Student: What is the target, and where does the binder sit?

Tutor: The target is an antirestriction protein. The site spans helices, strands and loops, mixing acidic side chains with hydrophobic ones. The binder is a helical minibinder of 67 residues.

Student: Here are the starting sequences.

Target: MTDITSSDDIIDVRDITDRVEELREARDDWTECSGDDDKWADTHPDDAAELASLESLLDDIRGYGGDHQWEGDWYPITLIRDGYFTEYAQELVTDIGDMPREIPSYIEIDWEATAANIRTDYSDVEFDGATYWYR

Binder: SEEEERDKRAFAVKRARYLYLVGLRARVPLGGELQQRASAEIKALFGQLDRLHERRLRHRSERARAQ

A model of the two together, with the target as the first chain:
């Protein structure tokens, strides 16, 4: 099981919804065994904080450009870290072949500006101290 | 994987159509209906290529974690 953090350049929202289901099930199982609904967050504070963080993220991205249906709502599938977005955009443009095969060495492409133009169709969200882009 | 190979073929087909339309748009009258239709399809194809590209990157990331 891989932790979902802002160390990843690309986050799959299906991993987020799977993790939320896992945490909710653990909470429900604990409550059923202990008989004390109110104390799971006290005895499992890291898990409770993770669940709250992931649920907040899902609330922020819900219904925008979504291809992932979960619990009756639509979500994007992919979150792209802001620090990676320019590299992502450069690879995309290169793979499409929108660039001349040979570019004279005295020409420098402003990839940050190019990425910003591509990014105009994306929305942003904050997660784990980093900005992520999605559509 | 088979899904990855299907995605590569789809990318190649859409890429070919995209580049054809970019070339066509450059040769048709500015502001005409053909230019506008080509521009709309170019934008749609770019989004489709972008989606296929993100799937490829997800598959690379998954393989790196699975070792």

How should I read the comparisons?

Tutor: Every structure and binding outcome here is predicted rather than measured. Each mutant is compared with the parent sequence, meaning the best design so far.

Student: What does R65E do? Binder Arg65, in the second helix, has no lasting target contact.

Tutor: It underperforms in silico. No reliable bound arrangement emerges, so contacts cannot explain it, though an added negative charge may suit this acidic target poorly.

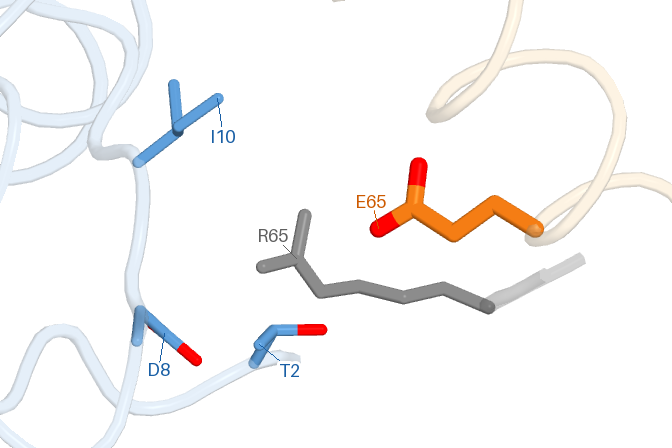
R65E near target Thr2, Asp8 and Ile10, with the old side chain gray, the new one orange and target residues blue. In every panel, a dashed line is a polar contact in that particular model; the discussion ignores those that don't recur across predictions.

Student: And D50Y? Binder Asp50 hydrogen-bonds to target Tyr88 and Tyr122, touches Leu92 and forms a salt bridge with Arg135.

Tutor: That is predicted to diminish binding, and the binder's placement becomes uncertain. Tyrosine lacks the charge and probably crowds this polar cluster.

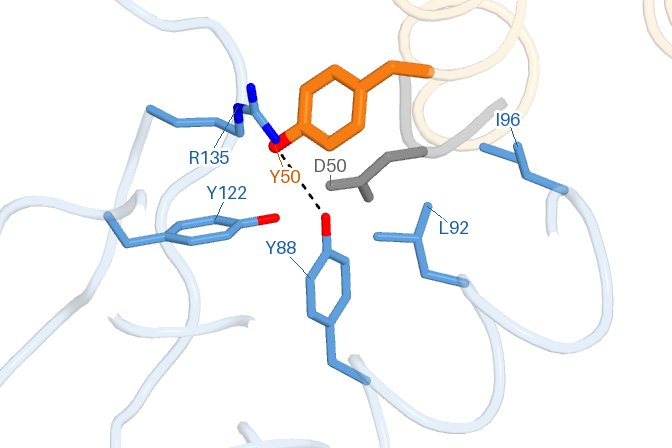
D50Y with target Tyr88, Leu92, Ile96, Tyr122 and Arg135.

Student: Binder Phe46 rests against target Leu92, Ile96 and Ile118. What about F46Y?

Tutor: It is expected to reduce affinity sharply. The complex is not modelled reliably, but the added hydroxyl is plausibly costly to bury among hydrophobic residues.

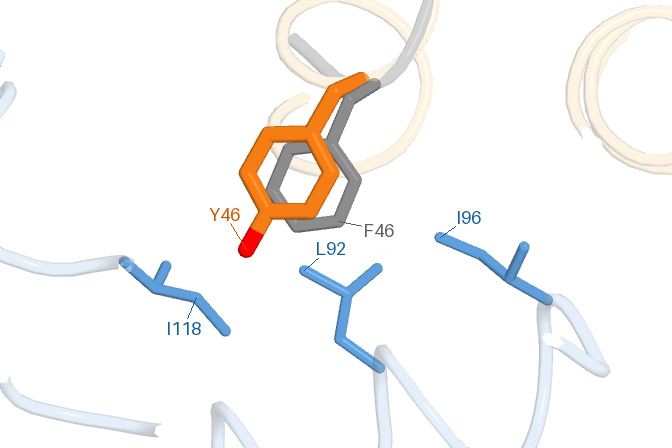
F46Y overlaid on the parent's pose, with target Leu92, Ile96 and Ile118.

Student: What about R60P, where binder Arg60 pairs with target Glu91?

Tutor: It is predicted to be harmful, with no dependable docking. Proline cannot make that salt bridge and may also distort the second helix.

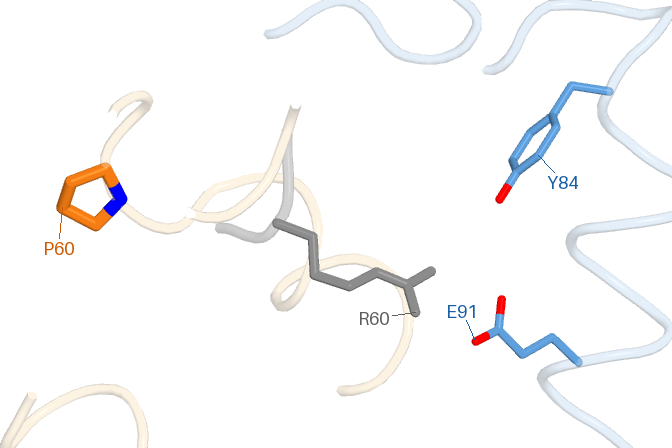
R60P overlaid on the parent's pose, with target Tyr84 and Glu91.

Student: In the binder's first helix, Arg15 hydrogen-bonds to the backbone of target Asp95 and Ile96 and leans on Ile96. How does R15M fare?

Tutor: It underperforms badly in silico, leaving the binding mode unresolved. Methionine keeps a long chain but likely fails for lack of side-chain hydrogen-bond donors.

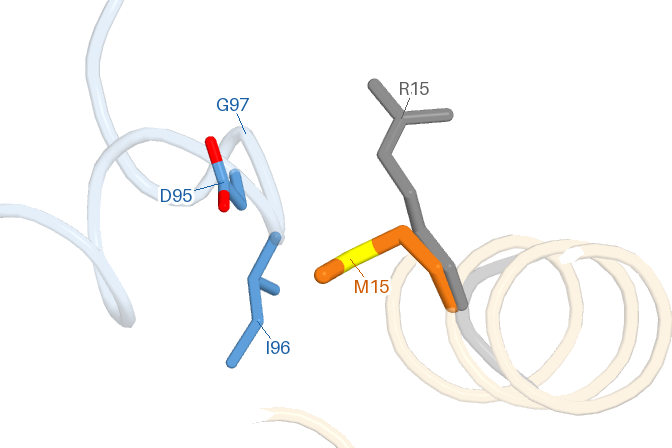
R15M overlaid on the parent's pose, with target Asp95, Ile96 and Gly97.

Student: And L49R+R56K? Binder Leu49 touches target Ile96, while binder Arg56 forms salt bridges with Glu91 and Asp95.

Tutor: Together they are predicted to diminish binding greatly, and no convincing complex appears. A charge beside Ile96 may be responsible, but this mutant cannot separate the replacements.

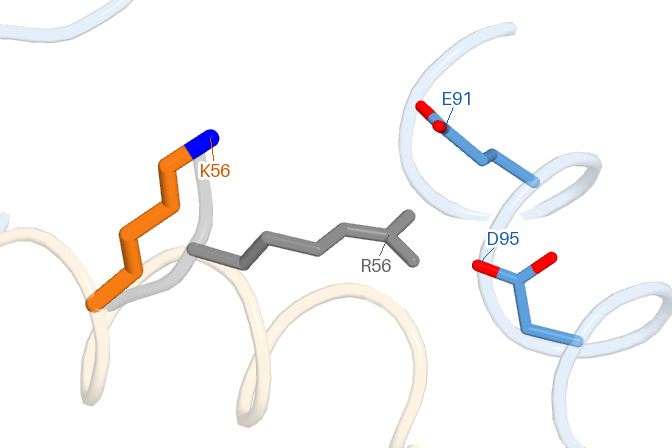
R56K overlaid on the parent's pose, with target Glu91 and Asp95.

Student: Binder Phe11 lies against target Asp95 and Ile96. What happens with F11V?

Tutor: A large loss of affinity is expected. The pose is uncertain, but valine is probably too short to cover the same surface.

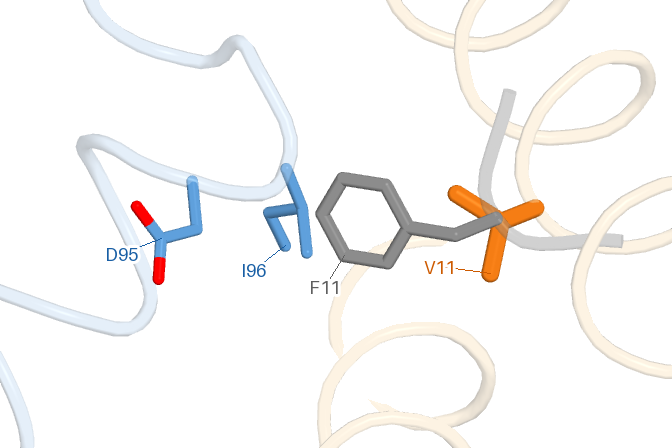
F11V with target Asp95 and Ile96.

Student: What about R15Y, at the arginine that bonds to the target backbone at Asp95 and Ile96?

Tutor: It is predicted to be very harmful, with no trustworthy placement. Like methionine, tyrosine presumably cannot reproduce arginine's spread of hydrogen bonds.

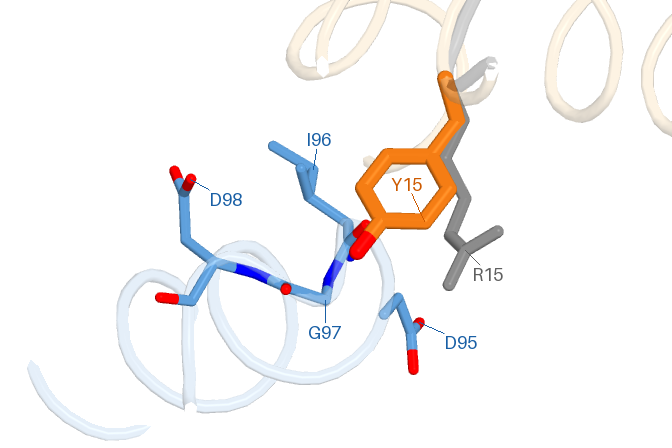
R15Y overlaid on the parent's pose, with target Asp95, Ile96, Gly97 and Asp98.

Student: And L57N+R65D? Binder Leu57 contacts target Ile10 and Tyr88, while Arg65 has no regular partner.

Tutor: This mutant strongly underperforms in silico and lacks a clear bound pose. Lost hydrophobic contact and added negative charge could both contribute.

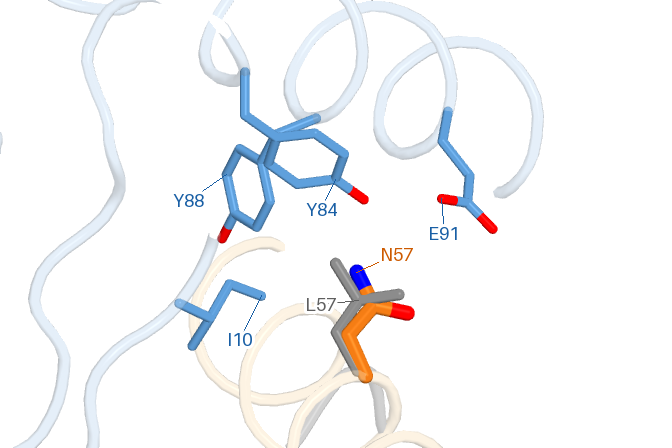
L57N overlaid on the parent's pose, with target Ile10, Tyr84, Tyr88 and Glu91.

Student: How about F46I, replacing the ring that meets target Leu92, Ile96 and Ile118?

Tutor: Affinity is expected to fall steeply, and the binder finds no definite position. Taken with F46Y, this suggests the patch needs phenylalanine's shape as well as its nonpolar character.

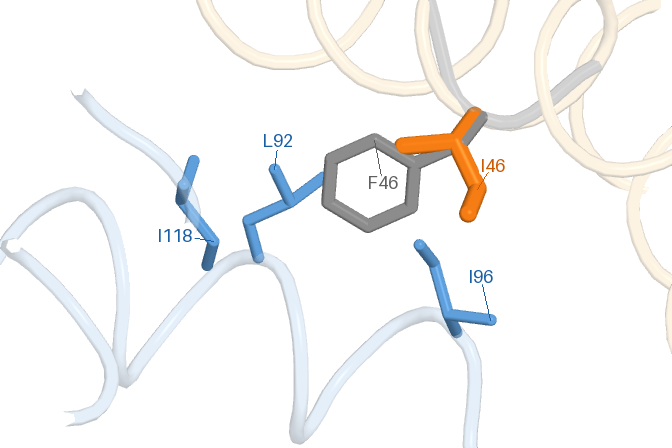
F46I overlaid on the parent's pose, with target Leu92, Ile96 and Ile118.

Student: Binder Glu54 touches and hydrogen-bonds to target Thr78. What does E54Q do?

Tutor: It is predicted to boost binding greatly, and this mutant becomes the parent sequence. Gln54 hydrogen-bonds to target Thr78 and Tyr122 and nestles against Ile77 and Tyr88. Elsewhere, binder Lys43 pairs with target Asp121 and binder His53 bonds to Asp95, while the binder's Arg51 loses Asp67 and its Leu57 loses Ile10. A neutral amide is probably easier to bury in an acidic site, and it can donate hydrogen bonds as well as accept them.

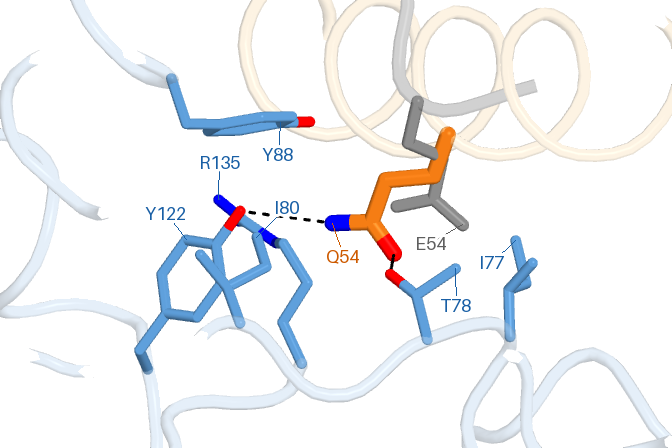
E54Q with target Ile77, Thr78, Ile80, Tyr88, Tyr122 and Arg135.

Student: And G47Q? Binder Gly47 only grazes target Arg135.

Tutor: It is expected to reduce affinity. Gln47 presses against Arg135, and binder Lys43 loses its bridge to target Asp121. The added bulk may disturb the local fit.

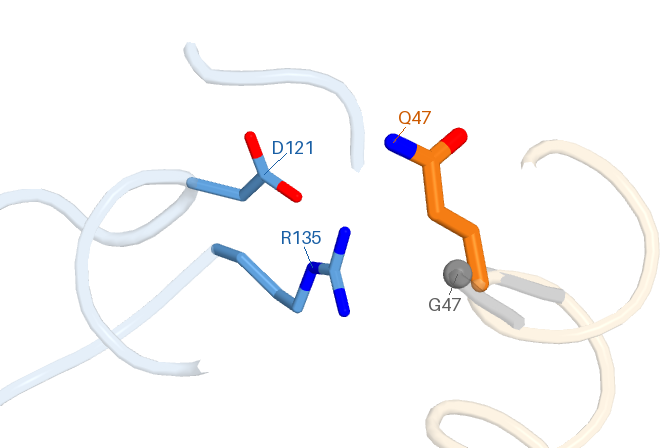
G47Q with target Asp121 and Arg135.

Student: Binder Leu57 now contacts just target Tyr88. What about L57I?

Tutor: It outperforms the parent sequence in silico and is carried forward. Ile57 reaches both Ile10 and Tyr88, and binder Gln54 settles against target Thr78. Branching nearer the backbone seems to fit this hydrophobic spot better.

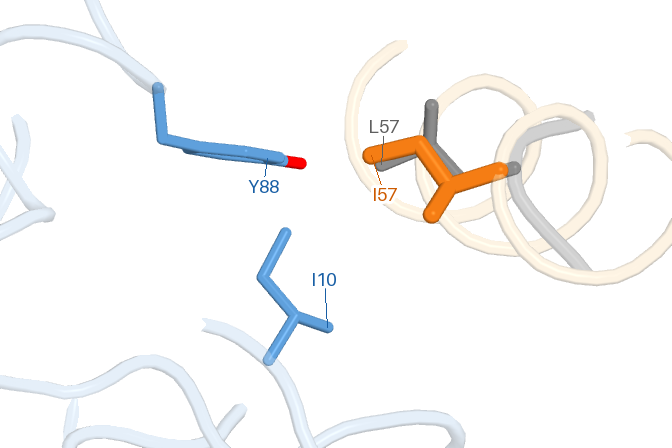
L57I with target Ile10 and Tyr88.

Student: What of R56K+S61M? Binder Arg56 now pairs with target Asp95, and Ser61 has no persistent contact.

Tutor: The pair is expected to enhance affinity, so both join the parent sequence. Lys56 keeps the salt bridge, and Met61 brushes target Ile10 and Asp12. Binder Asp50 and Arg58 gain contact with target Tyr122 and Ile77 respectively, while losses include binder His53's hydrogen bond to Asp95 and Arg58's bridge to Asp12. These mixed shifts give no clear reason, and neither replacement can take the credit alone.

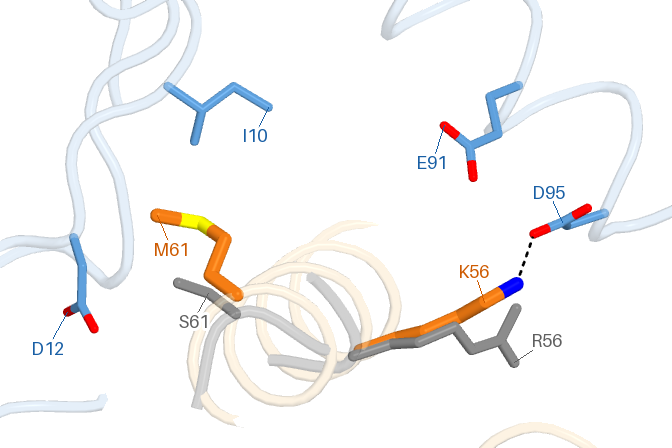
R56K+S61M with target Ile10, Asp12, Glu91 and Asp95.

Student: Binder His53 sits against target Tyr88, Glu91, Leu92 and Asp95. How does H53V compare?

Tutor: It is predicted to be harmless but no gain, so the parent sequence stays. Val53 retains only Tyr88 and Leu92. New contacts elsewhere, including binder Leu19 with target Gly97 and binder Arg51 with Asp67, may offset the losses.

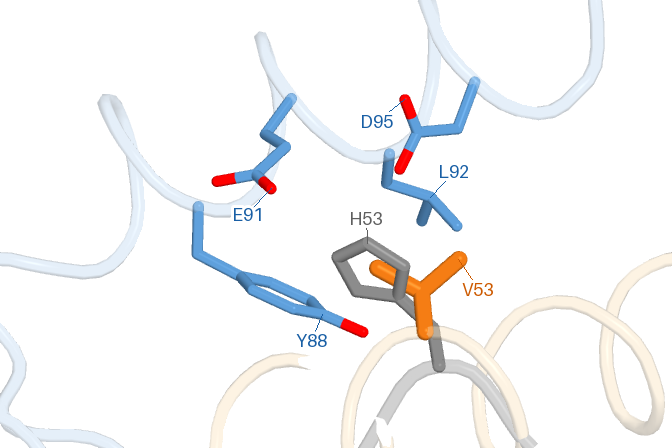
H53V with target Tyr88, Glu91, Leu92 and Asp95.

Student: And R51K? Binder Arg51 touches target Ile77 and lies near the similarly charged Arg135.

Tutor: Predicted binding is essentially unchanged, and the replacement is not kept. Lys51 still touches Ile77 and avoids Arg135, but binder Lys43 loses target Asp121, so the effects may cancel.

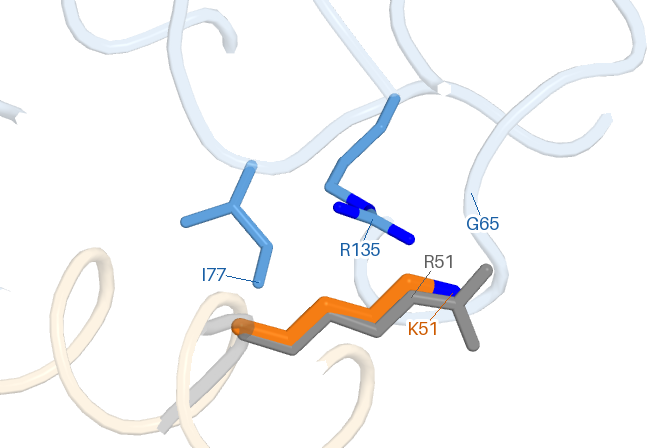
R51K with target Gly65, Ile77 and Arg135.

Student: What about H53F, at the histidine contacting target Tyr88, Glu91, Leu92 and Asp95?

Tutor: It performs about equally in silico and is not adopted. Phe53 meets the same residues, though binder Asp50 loses a backbone hydrogen bond with target Tyr88. Since valine is also tolerated, covering Tyr88 and Leu92 may be enough here.

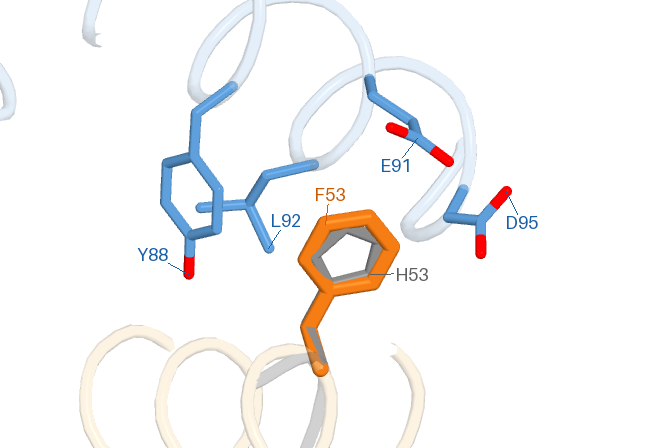
H53F with target Tyr88, Glu91, Leu92 and Asp95.

Student: And L49F+D50E? Binder Leu49 touches target Ile96, while Asp50 engages target Tyr88, Leu92, Tyr122 and Arg135.

Tutor: The combination is predicted to be harmful. Phe49 still meets Ile96, and Glu50 keeps Tyr122 and Arg135 but loses Tyr88 and Leu92. The longer acid may fit that network poorly, though the larger ring could share the blame.

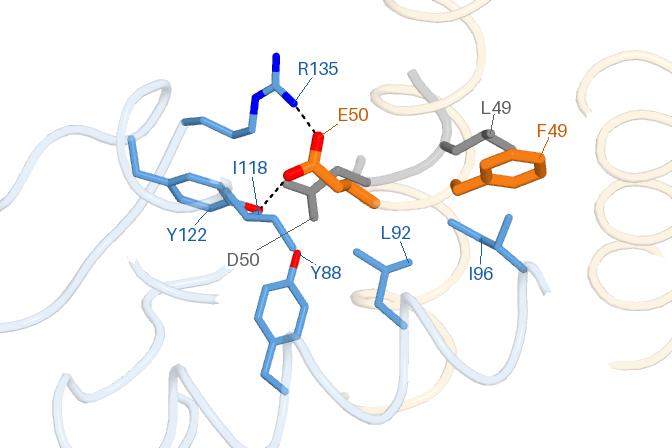
L49F+D50E with target Tyr88, Leu92, Ile96, Ile118, Tyr122 and Arg135.

Student: Which design ranks highest overall?

Tutor: The one carrying E54Q+R56K+L57I+S61M, which far outperforms the start in silico and has a confidently modelled interface.

Its sequence is: SEEEERDKRAFAVKRARYLYLVGLRARVPLGGELQQRASAEIKALFGQLDRLHQRKIRHRMERARAQ

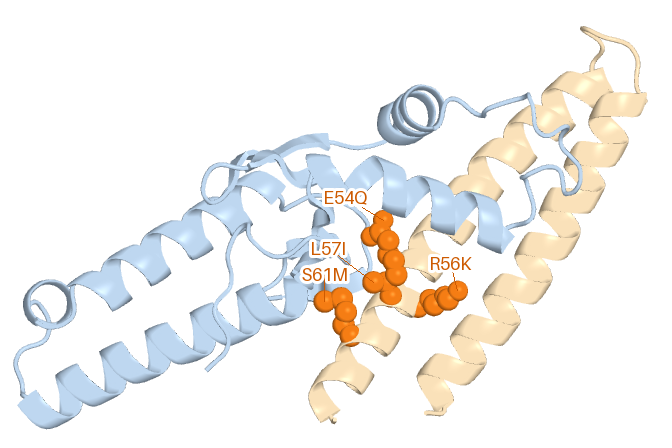
The final complex, with the target pale blue, the binder pale orange and side chains that differ from the start as orange spheres.

Student: So what does this target want from a binder?

Tutor: The predictions favor hydrophobic cover around target Ile96, supplied by binder Phe11, Tyr18, Phe46 and Leu49, with Arg15 bonding to the target backbone nearby. They favor a short acid at binder position 50, facing target Tyr88, Tyr122 and Arg135, a neutral amide at 54, and isoleucine at 57 against target Ile10 and Tyr88. Positive side chains at binder positions 56 and 60 complement target Asp95 and Glu91, with Lys56 favored in combination with Met61. Position 53 accepts histidine, valine or phenylalanine, and 51 accepts arginine or lysine.

In the binder, the predictions argue against valine at 11, methionine or tyrosine at 15, and even tyrosine or isoleucine at 46. They also disfavor glutamine at 47, tyrosine at 50, proline at 60, and negative charge at 54 or 65.